# Redesigning a nanobody against a TfoX/Sxy family protein

The target is a TfoX/Sxy family protein from Pseudomonadota: MSPSAEYVEYVLELLEPIGLLRTSRFFGGVGLYFNSIQFSMMMGNSLYFVVDETTRGKYEQAGMRPFSYMTKKRRIFVRKYFELPEDILTDSEQLRLWASEAIHVAGKTKKHNT

The starting nanobody, numbered sequentially along its chain: QVQLVESGGGLVQAGGSLRLSCVVSGSNFYKYVPGWYRQAPGKQRELVAAITRRGITEYVDSVKGRFTISKDNAKKTVYLQMNSLKPEDTADYFCNLRNWANSDEEVWGQGTQVTVSS

Here is the predicted structure of the unmutated complex.
Amino acid sequence: MSPSAEYVEYVLELLEPIGLLRTSRFFGGVGLYFNSIQFSMMMGNSLYFVVDETTRGKYEQAGMRPFSYMTKKRRIFVRKYFELPEDILTDSEQLRLWASEAIHVAGKTKKHNT
Amino acid sequence: QVQLVESGGGLVQAGGSLRLSCVVSGSNFYKYVPGWYRQAPGKQRELVAAITRRGITEYVDSVKGRFTISKDNAKKTVYLQMNSLKPEDTADYFCNLRNWANSDEEVWGQGTQVTVSS
């Protein structure tokens, strides 16, 4: 489900201190890029960050779940993307730290997949 | 409709300076993130500099310390001050306006050639 324009603008204003961000349509939602690295996405009115094996634990401990969607056959879980905890989104210092981590994680994958 | 008029390109010796200008006509200038891009022959177009609505600037590493992007909201003009020019800076330079919240909405200028001789 596409995020509302109001939700997109809300998220982008909170993330703007990181630097130049770009958006793109992404599977019916909005992908977020920093330096050509997609580190985040919005689906419905939820914000997701890229994780890997080393970073996923703190999202899980906060009760967050991976993005998922239904196909004709079954529900598919996208474990690369976890929902960001609301208390992180609303804490500018924590948001910057978690976003930087997601950008770093996403950048490692891009360098190996050409 | 939004239109961009670029100026300030030309031929300059290495070590010299140029100032590029991009005058924007039309409404809604404030919704855009202005930027300068360049493309040398046989290469992909690359971001040179951009400035956010709040004034945060970004530069490609090769121009940091030498180039400065700025804007004048009252004149609806975007500038690129280019100092200590190198032959590697030779390219077509393009002004770009991108909607701050929707990167699919953007406007490009026709470009202005910068040639730096050694």

All structures and binding outcomes here are computational predictions, and none has been measured.

## I56V + R98Q + W100H + D104Y

What happens when one CDR2 replacement joins three in CDR3? The result is a large predicted loss. In the starting nanobody, Ile56 rests on the target's Pro17, Arg98 lies against its Arg22, Trp100 covers its Glu9, Leu12 and Glu13, and Asp104 grazes its Arg25. The variant has no reliable docking position, and no single replacement can be blamed.

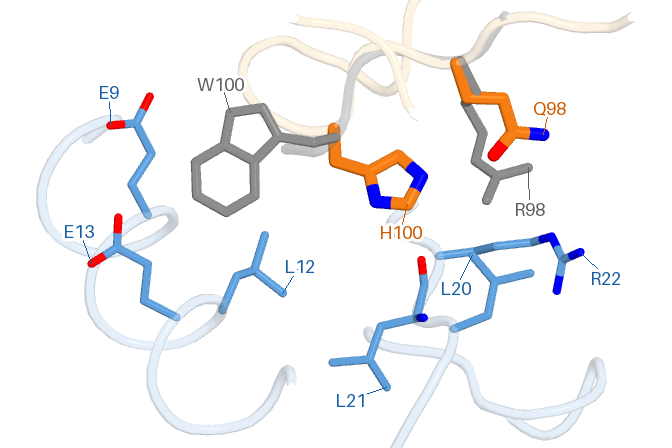
W100H and R98Q on the earlier pose near target Leu12 and Arg22, with old side chains gray, new ones orange and target residues blue. In every panel, a dashed line is a polar contact in that particular model; the text follows the consensus of the predictions, so the two can differ.

## V33F

How does phenylalanine fare in CDR1? It is predicted to impair binding severely. The binder's Val33 only brushes the target's Leu20, and with a ring in its place no convincing complex emerges. There may be too little room, though the contacts cannot confirm that.

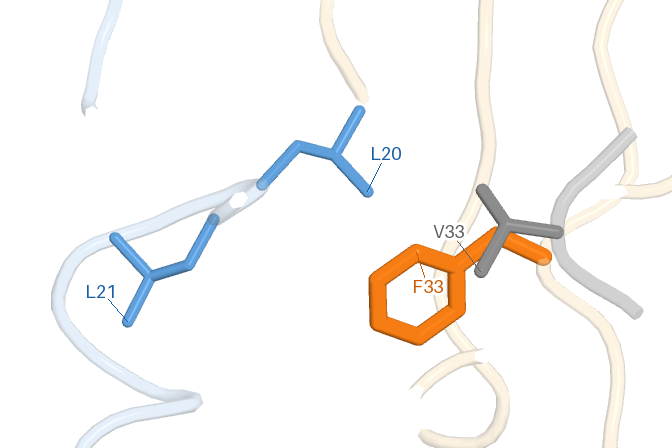
V33F beside target Leu20 and Leu21.

## R54F + I56N

What about an aromatic and a polar replacement in CDR2? The pair scores far below the starting design. It removes Arg54's salt bridge to the target's helical Glu16 and changes the side chain resting on target Pro17. The modelled placement becomes too uncertain to show what either new residue does.

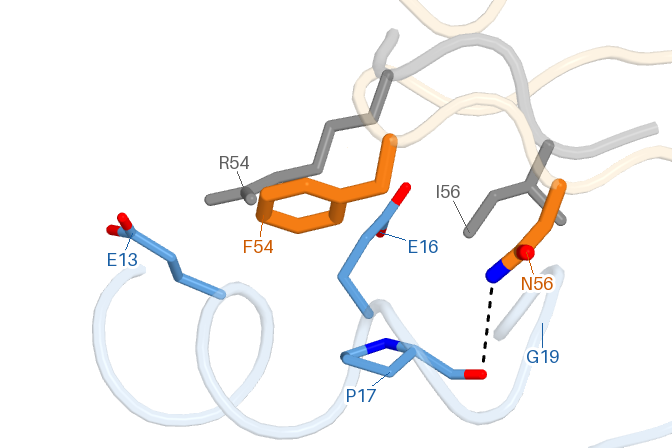
R54F and I56N near target Glu13, Glu16 and Pro17.

## V33Y + R54F + N102V + S103I

How does a set of more hydrophobic side chains across all three CDRs do? It is expected to reduce affinity sharply, and yields no dependable complex. Val33 and Asn102 have only glancing contacts to lose, but Arg54 pairs with the target's Glu16, and Ser103 hydrogen-bonds to its strand residue Thr23. Isoleucine lacks serine's hydroxyl, one of several possible causes.

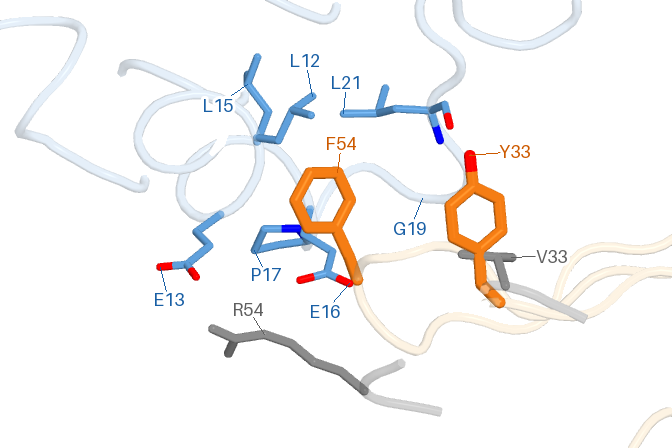
R54F and V33Y on the earlier pose, near target Glu16 and Leu21.

## R54F + A101L

What if phenylalanine at 54 comes with leucine at 101? This variant is far inferior by the score, so the starting nanobody remains the best design so far. Its Ala101 sits at the edge of contact with target Val8, Glu9, Leu12 and Thr23. Leucine could reach farther, but Arg54's salt bridge goes at the same time, and no credible arrangement separates the effects.

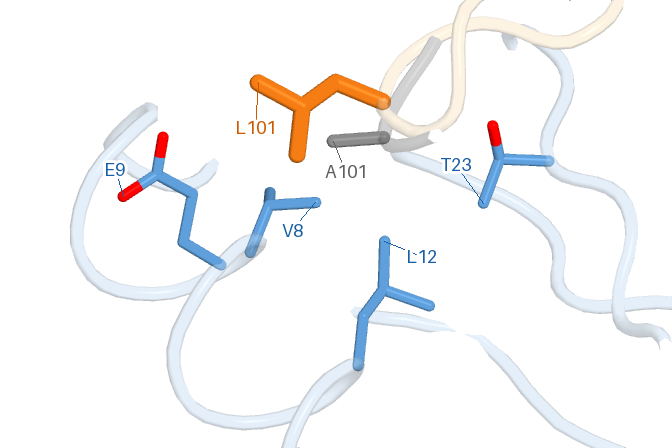
A101L among target Val8, Glu9, Leu12 and Thr23.

## R98Q

What does glutamine at 98 do alone? Predicted binding is about unchanged, and the replacement is not kept. It removes a positive charge next to the target's Arg22, but Gln98 hardly reaches that residue. Elsewhere, binder Thr52 and Ala101 gain hydrogen bonds to target Glu16 and Thr23, Ile56 moves from target Pro17 to Glu16, and Ala50 leaves target Leu20. These changes may cancel out.

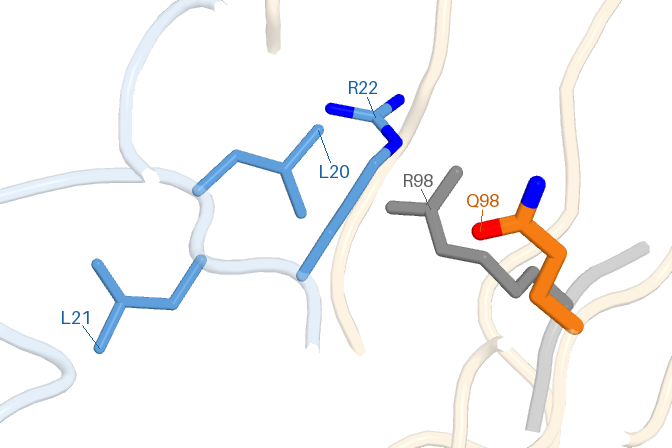
R98Q next to target Leu20, Leu21 and Arg22.

## R54F + E58Y + R98Q + W100Y

How do three aromatic replacements combine with glutamine at 98? They give a predicted gain and become the best design so far.

The nanobody shifts on the target. Phe54 trades the salt bridge for packing on target Glu13 and Glu16, while binder Arg53 forms a salt bridge to target Glu9. Where Glu58 simply lay against target Leu20, Tyr58 covers Gly19 and Leu20 and hydrogen-bonds to the backbone of Glu16 and Gly19.

In CDR3, Gln98 hydrogen-bonds to the target's Arg22, replacing a clash of like charges. Tyr100 packs on target Val8, Glu9 and Leu12, bonding to Glu9 and, through its backbone, to Thr23. Tyrosine's ring and hydroxyl plausibly suit this partly greasy, partly polar surface, but the credit belongs to the set.

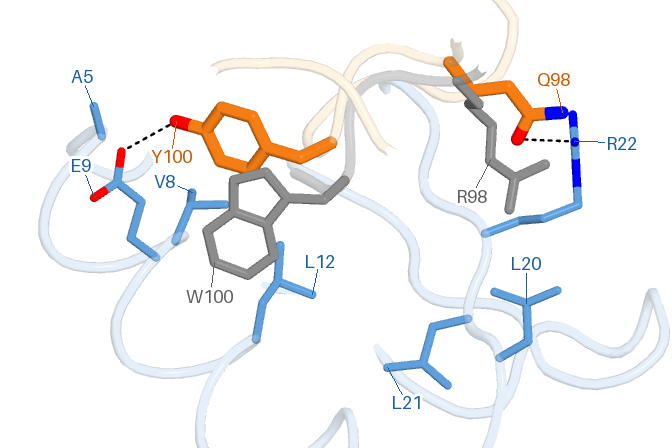
W100Y and R98Q with target Val8, Glu9, Leu12 and Arg22.

## T52G

What follows from removing the side chain at 52? The change is predicted to improve binding and is carried forward. Thr52 packs against the target's Glu16 and hydrogen-bonds to it, whereas glycine scarcely makes contact. However, the backbones of binder Arg53, Phe54 and Gly55 now all bond to Glu16. Removing the threonine probably lets the loop cradle the carboxylate with its amide groups.

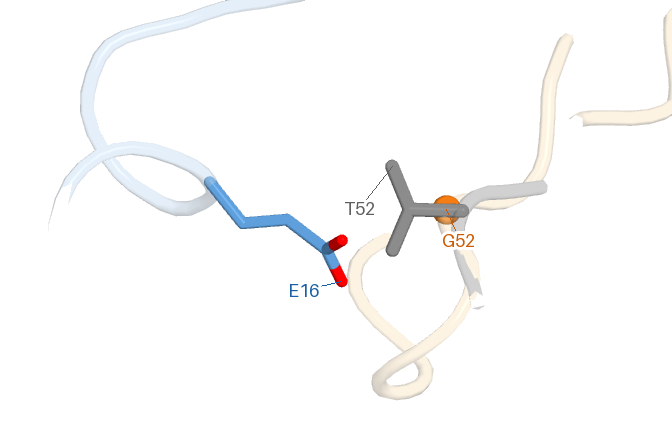
T52G beside target Glu16.

## S103R

How does arginine do at 103? It brings a large predicted loss, with no trustworthy binding geometry. The binder's Ser103 packs on the target's Arg22 and bonds to Thr23 through both backbone and side chain. Arginine's bulk probably disrupts that close fit, and its charge may be unwelcome beside Arg22.

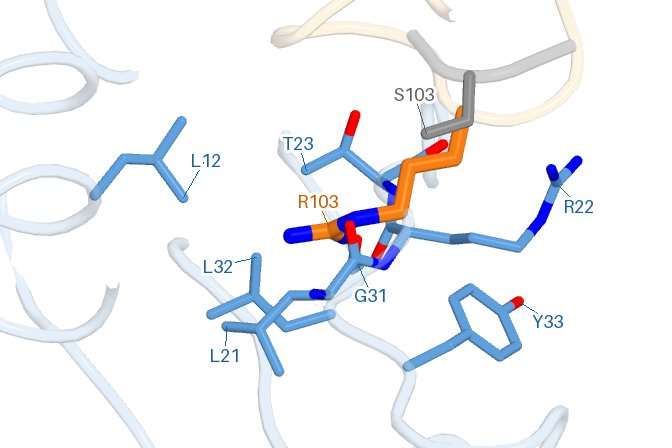
S103R on the earlier pose, near target Arg22 and Thr23.

## R53Q + F54Y + S103G + D104E

What about paired replacements in both CDR2 and CDR3? The variant scores far below the best design so far and finds no settled position. Gln53 cannot keep Arg53's salt bridge to target Glu9, and Gly103 lacks the hydroxyl that binds target Thr23. Phe54's packing and Asp104's salt bridge to target Arg22 may be disturbed too, so the cause stays open.

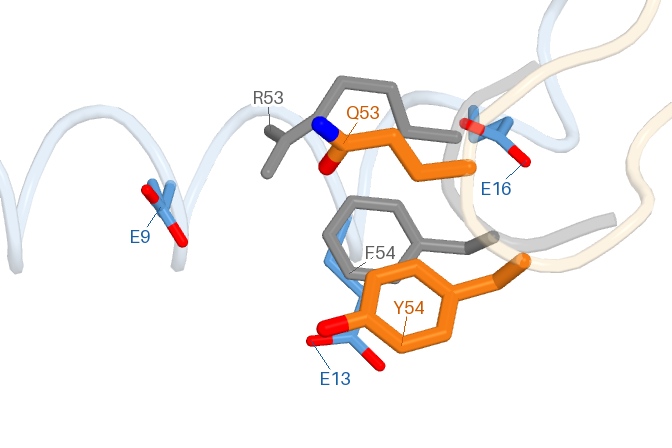
F54Y and R53Q on the earlier pose, facing target Glu9, Glu13 and Glu16.

## Y58F + E106Y

What if one tyrosine is removed and another added? Affinity is expected to fall steeply, and the docking becomes unreliable. Phe58 keeps a ring for the target's Gly19 and Leu20 but loses the hydroxyl that bonds to its Glu16 backbone. That is a plausible cause, although binder Glu106, just within reach of target Arg22, changes as well.

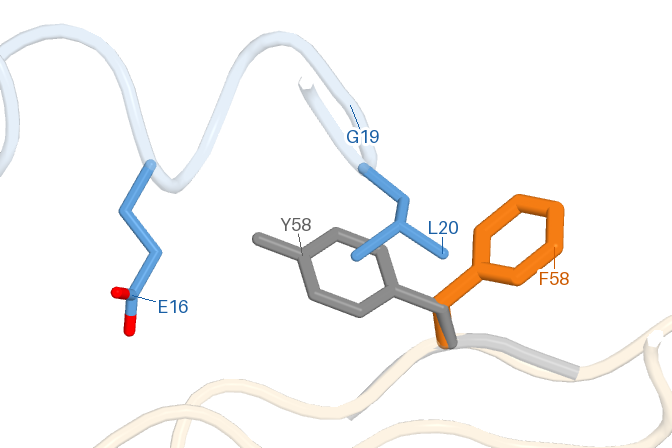
Y58F on the earlier pose, beside target Glu16, Gly19 and Leu20.

## I56N + A101L

How do asparagine at 56 and leucine at 101 fare together? The pair is superior by the score and becomes the best design so far. Ile56 bonded to the target's Glu16 through its backbone, and Asn56 offers a side-chain hydrogen bond. Leu101 keeps alanine's backbone bond to target Thr23 and adds hydrophobic packing on Val8. Binder Phe54 also reaches target Glu9 and Leu12, while Gly55 and Gln98 lose their hydrogen bonds.

Both replacements appeared earlier in variants with large predicted losses, which suggests their value depends on the surrounding residues.

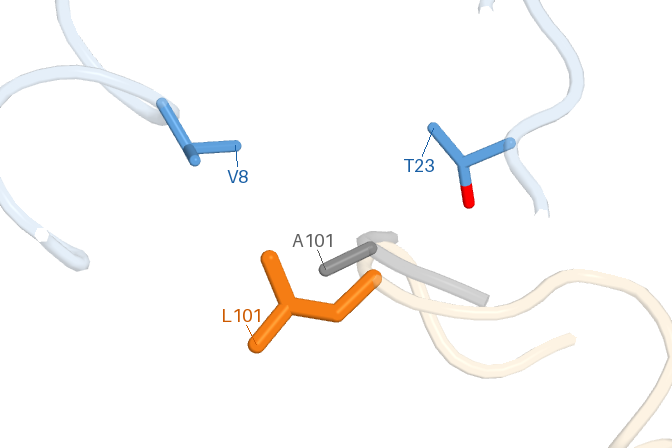
A101L with target Val8 and Thr23.

## N56M

What does methionine do at 56? It scores level with the best design so far, and asparagine stays. Met56 packs on the target's Glu16 without the hydrogen bond, and binder Tyr100 loses contact with target Leu12. The asparagine's bond therefore seems dispensable.

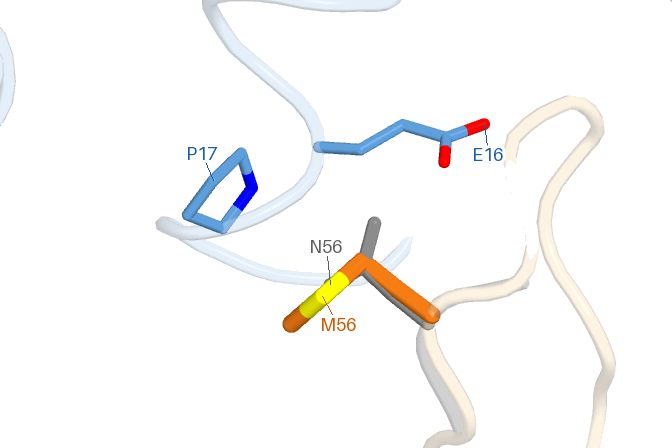
N56M near target Glu16 and Pro17.

## E105R

What comes of reversing the charge at 105? It is expected to enhance affinity, and Arg105 is kept. Neither side chain makes lasting contact with the target. Elsewhere, binder Gly55 and Gln98 regain their bonds to target Glu16 and Arg22, Asn102 packs on target Arg25, and Tyr100 lets go of target Glu9. The effect may be indirect, through loop shape or overall charge, and the contacts do not settle it.

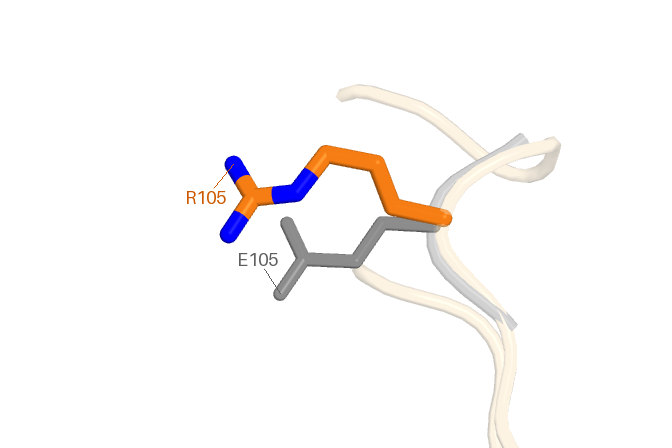
E105R, with no target residue close enough to be drawn.

## G55E

How does glutamate fare in place of Gly55? It is predicted to impair binding. The backbone bond to the target's Glu16 survives, but binder Asn102 comes away from target Arg25. A negative charge near Glu16 may be repelled, or the loop may need glycine's flexibility.

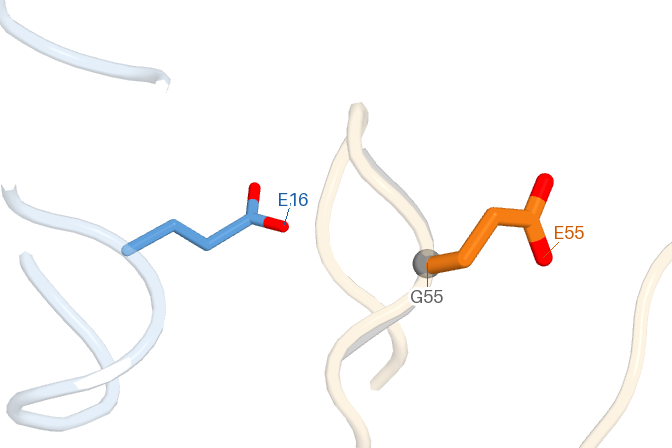
G55E beside target Glu16.

## F54L + N102D

What about leucine at 54 with aspartate at 102? The variant is inferior by the score. Both keep their backbone bonds, but Leu54 misses the target's Leu12, which the phenylalanine reaches. Asp102 loses asparagine's packing on target Arg25, despite carrying the opposite charge to that arginine. Either loss could contribute.

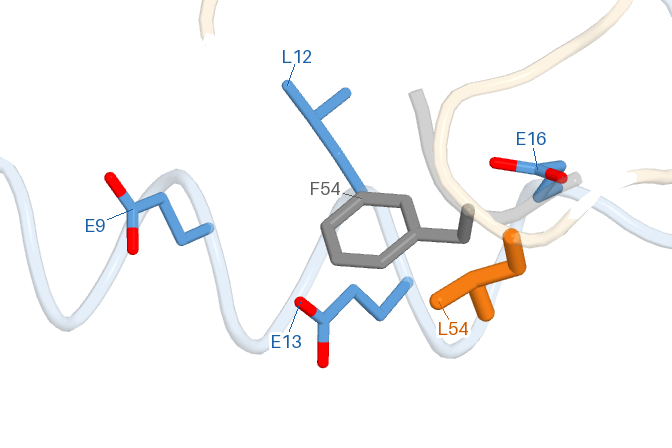
F54L facing target Leu12, Glu13 and Glu16.

## Y100H

How does histidine alone do at 100? The outcome is a large predicted loss, without a well-defined complex. The binder's Tyr100 packs on the target's Val8 and Leu12 while its backbone bonds to Thr23. A smaller, more polar ring probably covers this hydrophobic patch less well than tyrosine or the original tryptophan.

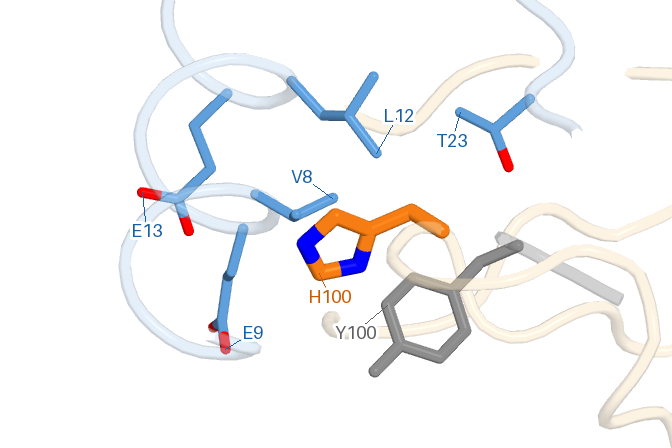
Y100H on the earlier pose, near target Val8, Leu12 and Thr23.

## S103T

What difference does an extra methyl group make at 103? The variant scores below the best design so far. Thr103 still packs on the target's Arg22 and bonds to the Thr23 backbone, but serine's bonds to the Thr23 side chain disappear. Binder Asn102 also leaves target Arg25. Even a small branch appears to disturb this fit.

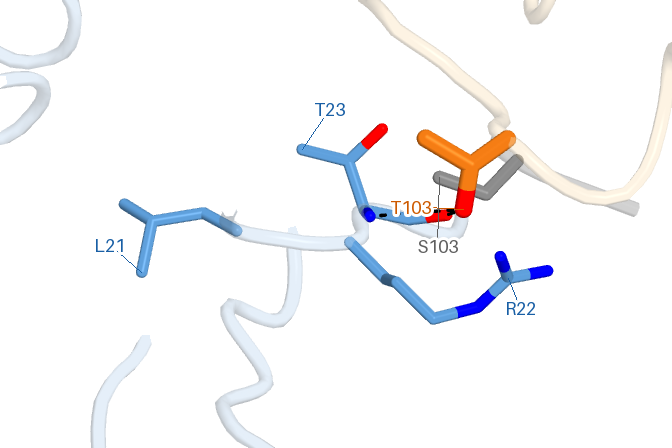
S103T beside target Arg22 and Thr23.

## The resulting nanobody

The best design overall carries T52G + R54F + I56N + E58Y + R98Q + W100Y + A101L + E105R. It scores far above the start, and its interface is predicted with confidence.

Its sequence is: QVQLVESGGGLVQAGGSLRLSCVVSGSNFYKYVPGWYRQAPGKQRELVAAIGRFGNTYYVDSVKGRFTISKDNAKKTVYLQMNSLKPEDTADYFCNLQNYLNSDREVWGQGTQVTVSS

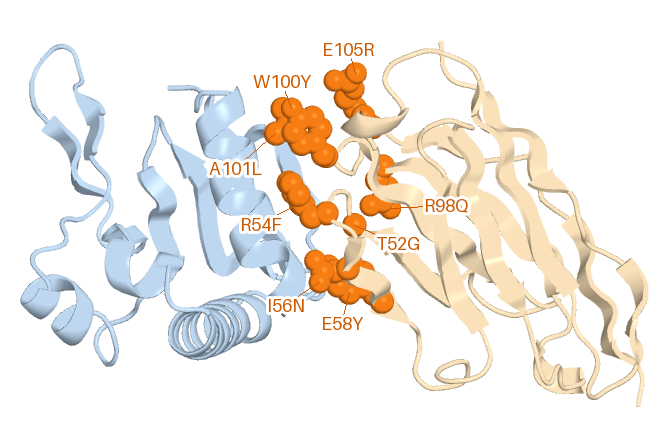
The final complex, with the target pale blue, the binder pale orange and side chains that differ from the start as orange spheres.

## What this target wants from a binder

The predictions favor a CDR2 that wraps its backbone around the target's Glu16, with glycine at binder positions 52 and 55. Around this loop, Arg53 pairs with target Glu9, Phe54 covers the helix at Leu12, Glu13 and Glu16, and Tyr58 packs on Gly19 and Leu20 while bonding to the target backbone. Position 56 accepts asparagine or methionine.

In CDR3, they favor a large aromatic at 100 over target Val8 and Leu12, with leucine at 101 against Val8 and Val30. The backbone of binder residues 100 to 103 holds the target's Thr23, helped by serine's small hydroxyl side chain at 103. Neutral Gln98 and acidic Asp104 complement target Arg22, and arginine is preferred to glutamate at 105 without steady contact.

The single replacements argue against phenylalanine at 33, glutamate at 55, histidine at 100, and arginine or threonine at 103. Removing Arg53's charge or Tyr58's hydroxyl, or shrinking Phe54, also looks risky, although those changes were tested only in combinations.